# Building a nanobody against a nuclear transport factor 2 family protein

The surface covered here centres on one exposed helix of a nuclear transport factor 2 family protein from Gammaproteobacteria, with neighbouring strands and loops around it. It is a mixed surface: greasy and aromatic patches lie between positive and negative charges, so a binder has to satisfy both kinds of chemistry. The sequence used may be one domain of the full protein. The binder is a nanobody, a single antibody domain that reaches its target mainly through three loops, CDR1, CDR2 and CDR3.

Structures and outcomes alike were computed, not measured, and any of the predicted effects on binding may be mistaken.

Target sequence: MKKFSVLAAATVLLFAVTAYAQQPTWDKTQMEVWSLVEQSWVDDVAENGKWPAAYVHDNYSAWGDDTAAPRGKDSAISWSRFADENGNTLKYELAPEAIAVANDTAVVHYNVSMVTENHEGKRSSSVGRITEVLIRDGRGWKWLGGVSYEPKLNK

Starting nanobody sequence: QVQLVESGGGLVQAGGSLRLSCAASGITDGLGLMGWYRQAPGKERELVAGISRFGTATYYADSVKGRFTISRDNAKNTVYLQMNSLKPEDTAVYYCAADNVFDLDDTYWGQGTQVTVSS

Predicted complex (target, then binder):
Amino acid sequence: MKKFSVLAAATVLLFAVTAYAQQPTWDKTQMEVWSLVEQSWVDDVAENGKWPAAYVHDNYSAWGDDTAAPRGKDSAISWSRFADENGNTLKYELAPEAIAVANDTAVVHYNVSMVTENHEGKRSSSVGRITEVLIRDGRGWKWLGGVSYEPKLNK
Amino acid sequence: QVQLVESGGGLVQAGGSLRLSCAASGITDGLGLMGWYRQAPGKERELVAGISRFGTATYYADSVKGRFTISRDNAKNTVYLQMNSLKPEDTAVYYCAADNVFDLDDTYWGQGTQVTVSS
């Protein structure tokens, strides 16, 4: 499964550049979590097989607005393989908003803008609002879940 | 393996500026958070500044906010620390560090570069 998938194949008129919030002042733990989020996008866009399998906890549960029900780890791995065969991400930008850390749990909020190309060569632009939950698992962080959707900024 | 090599240290008068560089080489895949630590004689090593993989987030210790700026050039695998308005209290050995995003106990360190700020 791609880090973010858009349901609509409709042309999205993106006049808004993703507005970056004032860059947050974070502590080391928040910086570690954010660096892992950034690396997950590198791997997903590279289609190198690492996202989601190497990143998610066994109890992973995530729910994008592109599915009727949440996806667990095995489902997410299967959909990632399918998505890699049916399109590519040409570019993306991440805008971090907030990271809340309590004990072994982190909740990450960020925006993304991206340009994708499907198997027929058709390009689409999209924006996403993403919340992800990570948990310490041994010496690193793993995704426990999250939600993603395309915000309706001009409604 | 990852090798980190610092440069740009030296002797400078109070109020002056220096720019430190840290070049990473070797297997740099998975290096996300990079930063600078410093250690003055008789003191513990402290985190001075950090920068995320894409440079979208930074950290600064309170003692250097507004005077130091961290930046990153991923094409050159190099992190910079611009140090302005230097004070004698900034005198220390400055170490470049890089964290493995998958193993937070696996930190790579440079050899350090001396910064001396005279009154």

Residues are numbered sequentially along each chain, not by an antibody scheme. In the starting model, CDR2 lay along the target's helix, where R53, F54 and T56 met E38 and its neighbours. CDR1 supplied D29, paired with the target's K50, and L33, which sat on M31. In CDR3, V101 and F102 covered the target's L36 region, while D103 and D105 formed salt bridges with R139.

Each design below was compared with the parent sequence, meaning the best one so far. Changes were carried forward only when the design was predicted to be better than that parent.

## 1. S52Y, T56N, V101M

This design changed two CDR2 positions and one in CDR3. In the parent sequence, S52 hydrogen-bonded to the target's E38. T56 hydrogen-bonded to W34 and E38 and packed against P96, while V101 packed against S35, L36 and Q39.

The result was a large predicted loss, and the parent sequence stayed as it was. The model found no placement it could trust, so there were no new contacts to interpret. Tyrosine and methionine are both larger than the residues they replaced, and crowding is a possible cause, but the three changes cannot be separated.

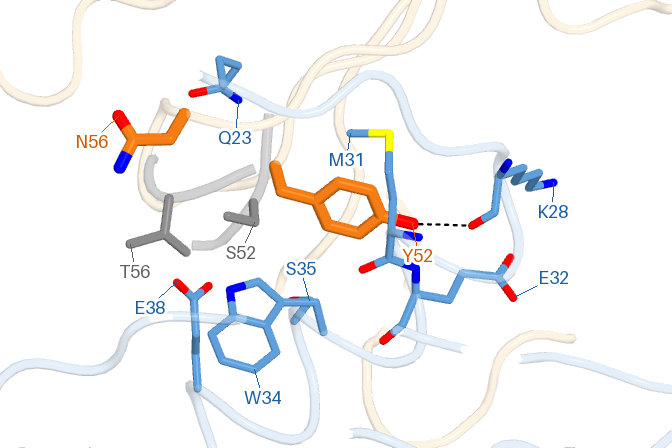
S52Y and T56N in close-up near the target's W34 and E38, with the old side chains gray, the new ones orange and the target's residues blue. Only one of the repeated predictions is pictured each time, with dashes for its possible hydrogen bonds; the text goes by what most predictions agree on, which may be fewer bonds.

## 2. G50R

G50, at the start of CDR2, made only marginal contact with the target's M31. The change put a long, positively charged side chain there.

A predicted loss followed, and G50 was kept. R50 packed against the target's K28 and M31, but that brought two positive charges close together. The binder's Y37 lost its hydrogen bond to K28, and L47 no longer packed there. Repulsion between R50 and K28 probably outweighed the added contact.

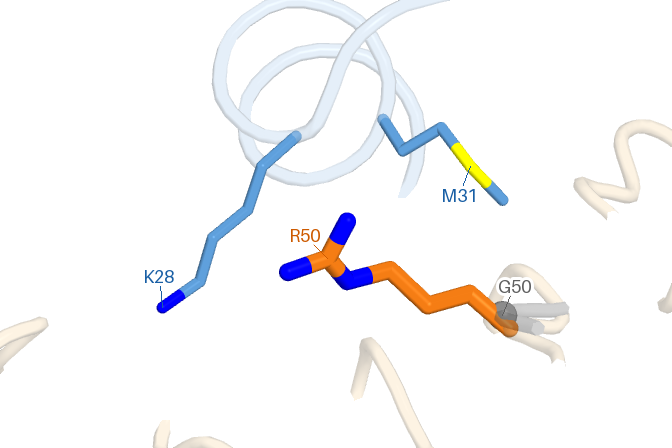
G50R beside the target's K28 and M31.

## 3. A57G, L104I, D105N

One CDR2 change was combined with two in CDR3. A57 packed against the target's W26 and M31. L104 packed against E32 and G140 and shared a backbone-to-backbone hydrogen bond with R139. D105 formed a salt bridge with R139.

This was a large predicted loss, so none of the three changes was carried forward. No reliable placement emerged. D105N removed a negative charge facing the target's arginine, which may have contributed, but the design does not show how much each change mattered.

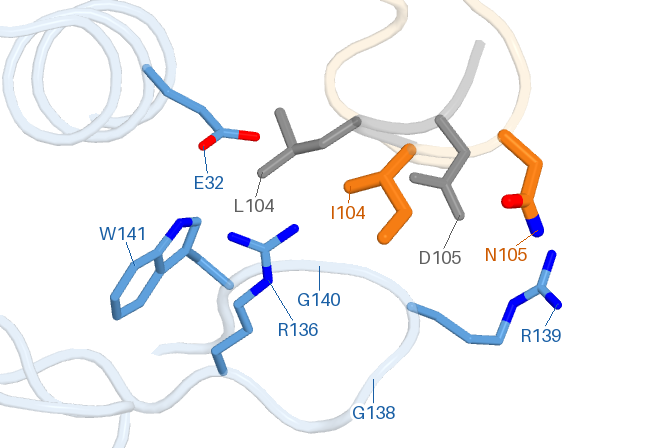
L104I and D105N near the target's E32, R139 and G140.

## 4. S52G, T56L, Y59F

All three changes fell in CDR2 and removed polar groups. S52 hydrogen-bonded to the target's E38, T56 hydrogen-bonded to W34 and E38 and packed against P96, and Y59 packed against D27.

Overall, the prediction was essentially unchanged, and the parent sequence was retained. L56 packed against the target's L94 and P96, while G52 and F59 made only slight contact. The binder's D99 gained a salt bridge with K28, but L33 and F54 lost backbone hydrogen bonds to S35 and E38. Greasy contact from L56 may have helped offset the lost polar contacts, though the combination hides each change's share.

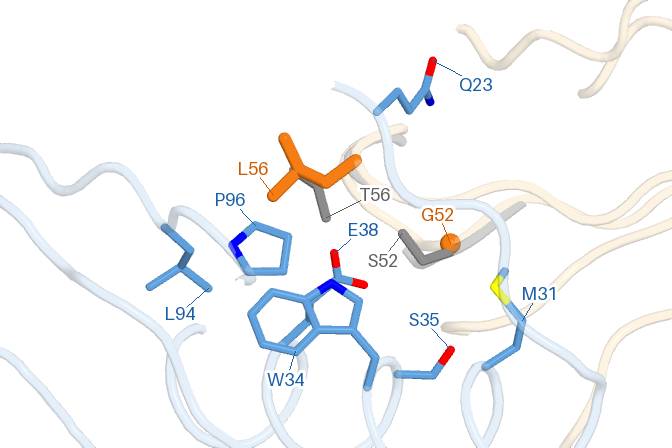
S52G and T56L near the target's W34, E38, L94 and P96.

## 5. R53K

R53, in the middle of CDR2, hydrogen-bonded to the target's Q39 and packed against E38, Q39 and V42. Its backbone also hydrogen-bonded to E38. The change kept the positive charge on a different side chain.

No meaningful predicted difference appeared, so R53 remained. K53 kept both hydrogen bonds and the packing on the target's E38 and Q39, losing only the contact with V42. Retaining a positive charge beside E38 probably explains why the swap was tolerated.

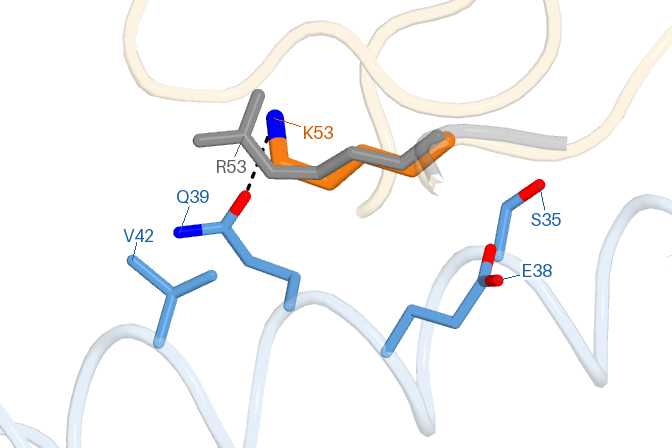
R53K near the target's E38, Q39 and V42.

## 6. T56S, F102W, D103S

Here one CDR2 change joined two in CDR3. T56 hydrogen-bonded to the target's W34 and E38 and packed against P96. F102 packed against L36 and Y55, and D103 formed a salt bridge with R139.

The design suffered a large predicted loss and was set aside. The model gave no dependable placement, leaving no contacts with which to divide the blame. D103S did remove a negative charge that had faced R139, while F102W enlarged an aromatic side chain; either could have mattered.

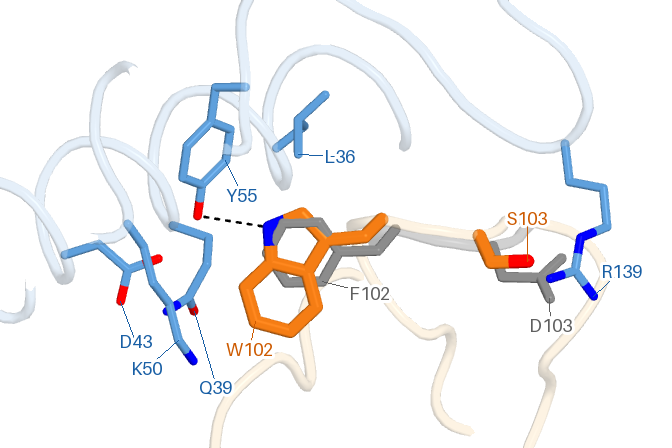
F102W and D103S near the target's L36, Y55 and R139.

## 7. F102S

This design changed F102 alone. In the parent sequence, its ring packed against the target's L36 and Y55, and the change replaced it with a small polar side chain.

The predicted loss was large, and F102 stayed. Again, the binder had no trustworthy placement. Because nothing else was altered, the loss can be assigned to this position: serine probably could not replace the greasy, aromatic surface that phenylalanine offered to L36 and Y55.

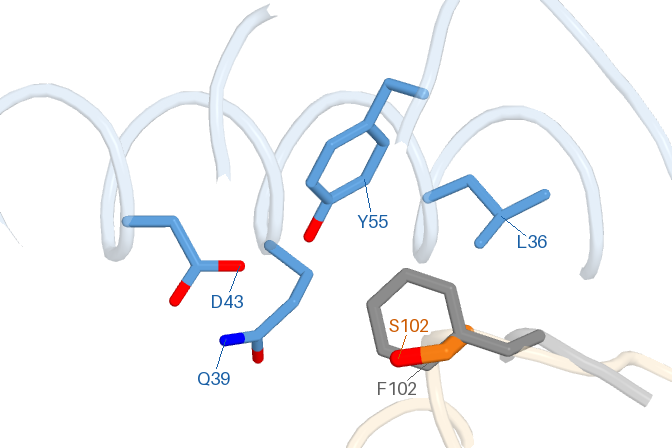
F102S near the target's L36 and Y55.

## 8. L104Y

L104 in CDR3 packed against the target's E32 and G140, and its backbone hydrogen-bonded to the backbone of R139. The change introduced a larger side chain with an aromatic ring and a hydroxyl group.

It brought a large predicted loss, so L104 was kept. Y104 packed against the target's E32 and its side chain hydrogen-bonded to that residue's backbone, but the contacts with R139 and G140 were gone. V101 also lost its packing on S35. The larger ring probably did not fit without disturbing this part of CDR3.

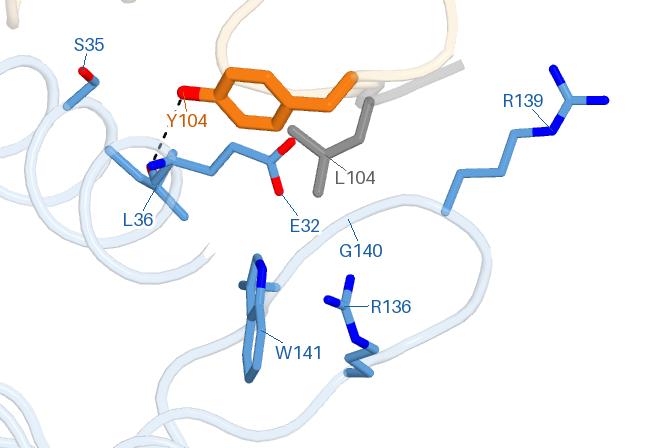
L104Y near the target's E32, R139 and G140.

## 9. G30N, L33F, A57L

Two CDR1 changes were paired with one in CDR2. G30 made only slight contact with the target's Q39. L33 packed against M31 and its backbone hydrogen-bonded to S35, while A57 packed against W26 and M31.

The outcome was a predicted gain, and N30, F33 and L57 all entered the parent sequence. F33 kept its backbone hydrogen bond and packed against both K28 and M31 of the target. L57 reached W26, M31, W34 and P96, whereas N30 still made only slight contact. Larger greasy side chains at 33 and 57 probably covered more of this surface, but the design could not show which change was responsible.

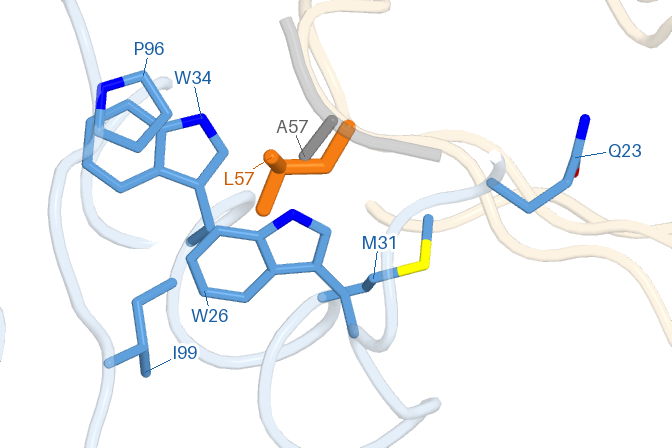
A57L near the target's W26, M31, W34 and P96.

## 10. Y59S

In the new parent sequence, Y59 at the end of CDR2 packed against the target's M31. The change replaced its ring with a small polar side chain.

Predicted binding held level, and Y59 was retained. The side chain of S59 hydrogen-bonded to the backbone of the target's W26, and the residue packed against W26 and M31. The new polar contact may have made up for the lost ring.

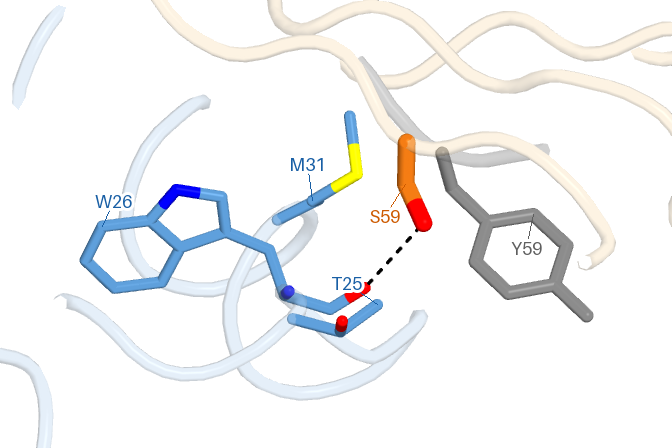
Y59S near the target's W26 and M31.

## 11. F33L

This change returned position 33 to leucine while leaving N30 and L57 in place. F33 packed against the target's K28 and M31, with a backbone hydrogen bond to S35.

It produced a predicted loss, and F33 stayed. L33 kept the hydrogen bond and the contact with M31 but no longer packed against K28. The binder's L47 also lost contact with K28, and Y59 with M31. The broader aromatic side chain probably suited this spot better, and this design isolated that preference.

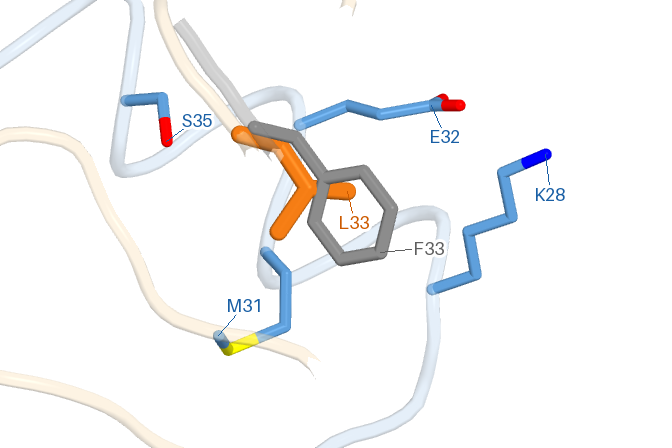
F33L near the target's K28, M31 and S35.

## 12. F33L, T56S, L57A

This design returned positions 33 and 57 to their starting residues and also shortened T56. F33 packed against the target's K28 and M31, T56 hydrogen-bonded to W34 and E38, and L57 packed against W26, M31, W34 and P96.

Together, the changes caused a large predicted loss, leaving the parent sequence in place. S56 kept both hydrogen bonds, but A57 reached only W26 and M31. The loss was larger than with F33L alone, so T56S, L57A or both probably added to it. The reduced greasy contact at 57 is a plausible reason, not an isolated one.

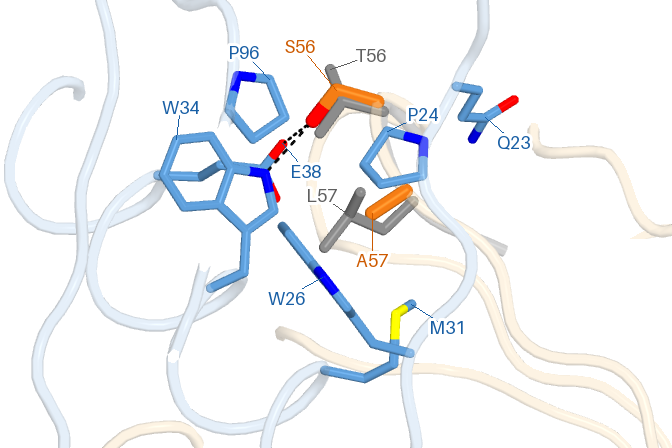
T56S and L57A near the target's W26, W34, E38 and P96.

## 13. D99E

D99, at the start of CDR3, formed a salt bridge with the target's K28 but also lay close to the negatively charged E32. The change kept the acid and lengthened its side chain.

This gave a predicted gain, and E99 joined the parent sequence. E99 preserved the salt bridge and also packed against E32, although the two negative charges remained close. The longer side chain probably added useful contact without giving up the attraction to K28.

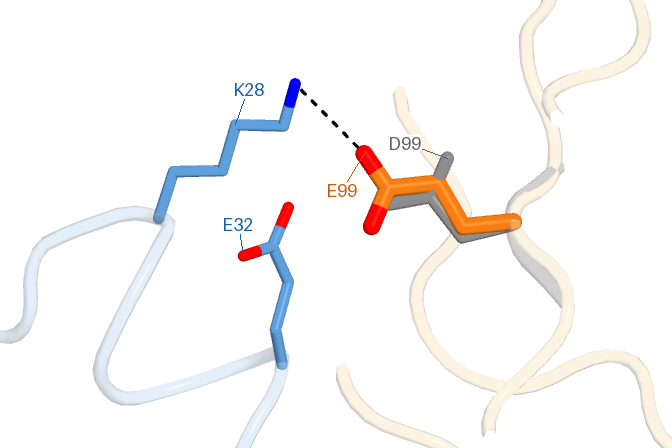
D99E near the target's K28 and E32.

## 14. G32H

G32, in CDR1, made only slight contact with the target's S35. The change put a bulky ring at a position that had no side chain.

A large predicted loss resulted, so glycine was kept. H32 packed against the target's Q39, but neighbouring F33 lost its backbone hydrogen bond to S35. Y59 and V101 also lost contacts with M31 and S35, respectively. The added bulk probably disturbed the loops more than its new contact helped.

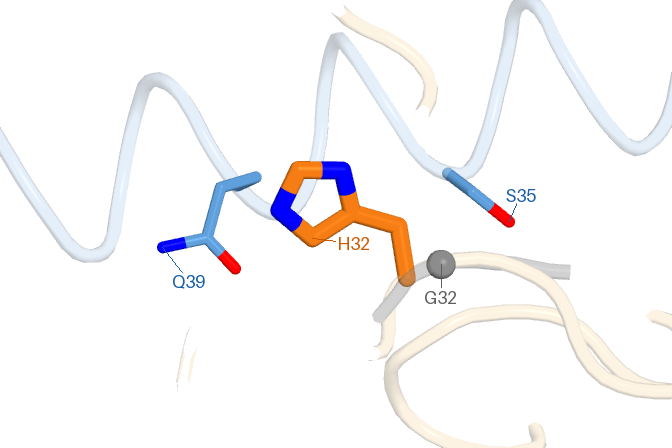
G32H near the target's S35 and Q39.

## 15. I51T, F54L, V101T

Two CDR2 changes were combined with one in CDR3. I51 made slight contact with the target's M31. F54 packed against E38, V42, Y92 and L94, with a backbone hydrogen bond to E38, while V101 packed against S35, L36 and Q39.

The prediction barely moved, and none of the changes was adopted. L54 kept its hydrogen bond and all its packing except that on L94. T101 lost contact with S35, and T51 still made only slight contact. L47 and Y59 also lost their packing on K28 and M31. The contacts alone do not explain why the overall prediction held steady.

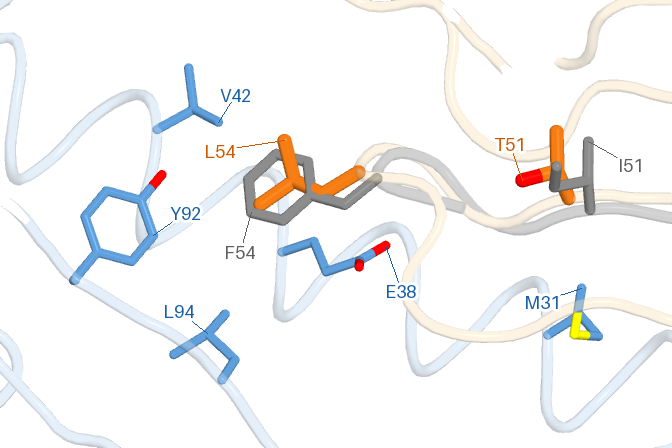
I51T and F54L near the target's M31, E38, V42, Y92 and L94.

## 16. G32S, S52P, T56N

This design altered one CDR1 position and two in CDR2. G32 made slight contact with the target's S35, S52 hydrogen-bonded to E38, and T56 hydrogen-bonded to W34 and E38.

There was a predicted loss, and the parent sequence was unchanged. P52 packed against the target's M31 and W34 but lost the hydrogen bond to E38, while N56 held no steady contact. R53 and Y37 also lost contacts with S35 and K28. The lost polar contacts probably mattered, but no single change can be blamed.

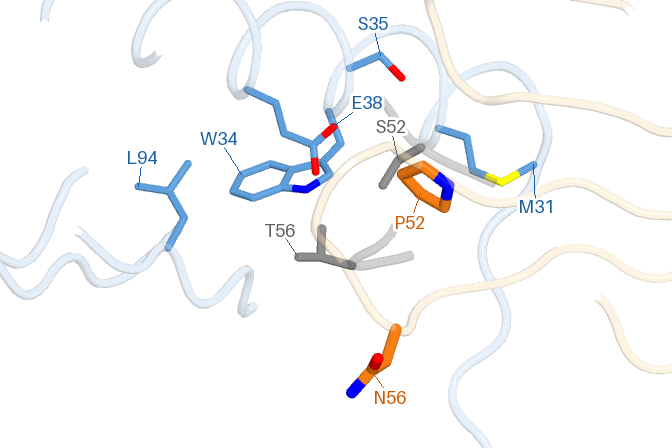
S52P and T56N near the target's M31, W34 and E38.

## 17. F54L

Position 54 was now changed alone. F54 packed against the target's E38, V42, Y92 and L94, and its backbone hydrogen-bonded to E38. The change replaced an aromatic side chain with a smaller greasy one.

The design showed a predicted gain, and L54 was carried forward. It kept the hydrogen bond and the packing on E38, V42 and Y92, but lost contact with L94. The contact list therefore does not account for the improvement; a better fit for the smaller side chain is only a possibility. Compared with the earlier combination, this suggests that I51T, V101T or both had offset the benefit of F54L.

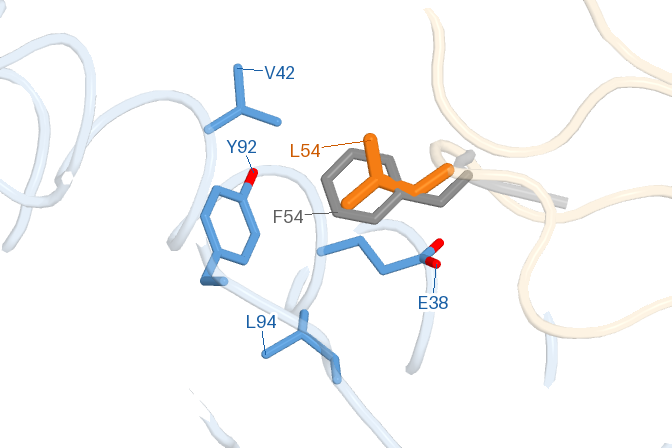
F54L near the target's E38, V42, Y92 and L94.

## The resulting design

The last design was the best overall, with a large predicted gain over the starting nanobody. It carried G30N, L33F, F54L, A57L and D99E.

Final nanobody sequence: QVQLVESGGGLVQAGGSLRLSCAASGITDNLGFMGWYRQAPGKERELVAGISRLGTLTYYADSVKGRFTISRDNAKNTVYLQMNSLKPEDTAVYYCAAENVFDLDDTYWGQGTQVTVSS

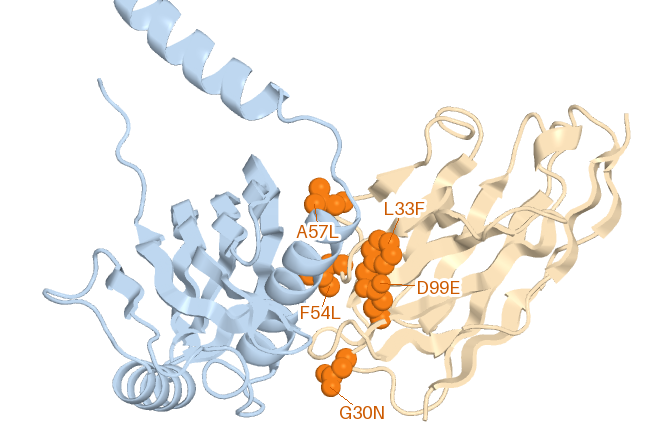
The whole final complex, with the target pale blue, the binder pale orange and the side chains that differ from the start shown as orange spheres.

## What this target wants from a binder

The predictions favored greasy side chains of the right size around the target's helix. Position 33 was the clearest case: phenylalanine, spanning K28 and M31, did better than leucine. Leucine was favored over phenylalanine at 54, although the contacts did not show why. At 57, leucine covered W26, M31, W34 and P96 and came with a gain, but its own contribution was never isolated.

In CDR3, F102 needed to remain large and greasy; serine was costly, while tryptophan was tried only alongside other changes. L104 was also worth keeping, since tyrosine gave a large predicted loss. V101 suited the surface near L36, but its replacements were tested only in combinations.

Charge should be matched with care. At 99, the predictions favored glutamate, which faced K28 despite the nearby E32. D103 and D105 both paired with R139, so keeping acids there is sensible, though neither was tested alone. A positive side chain suited position 53, where arginine and lysine were predicted to perform alike. At 50, arginine near K28 was unfavorable.

Glycine at 32 is best left alone: histidine was harmful there, and serine appeared only in a losing combination. Hydrogen bonds from S52 and T56 to the helix look useful but not indispensable, because one combination that removed them held level. Position 59 was more forgiving, accepting serine alone and phenylalanine within that same combination.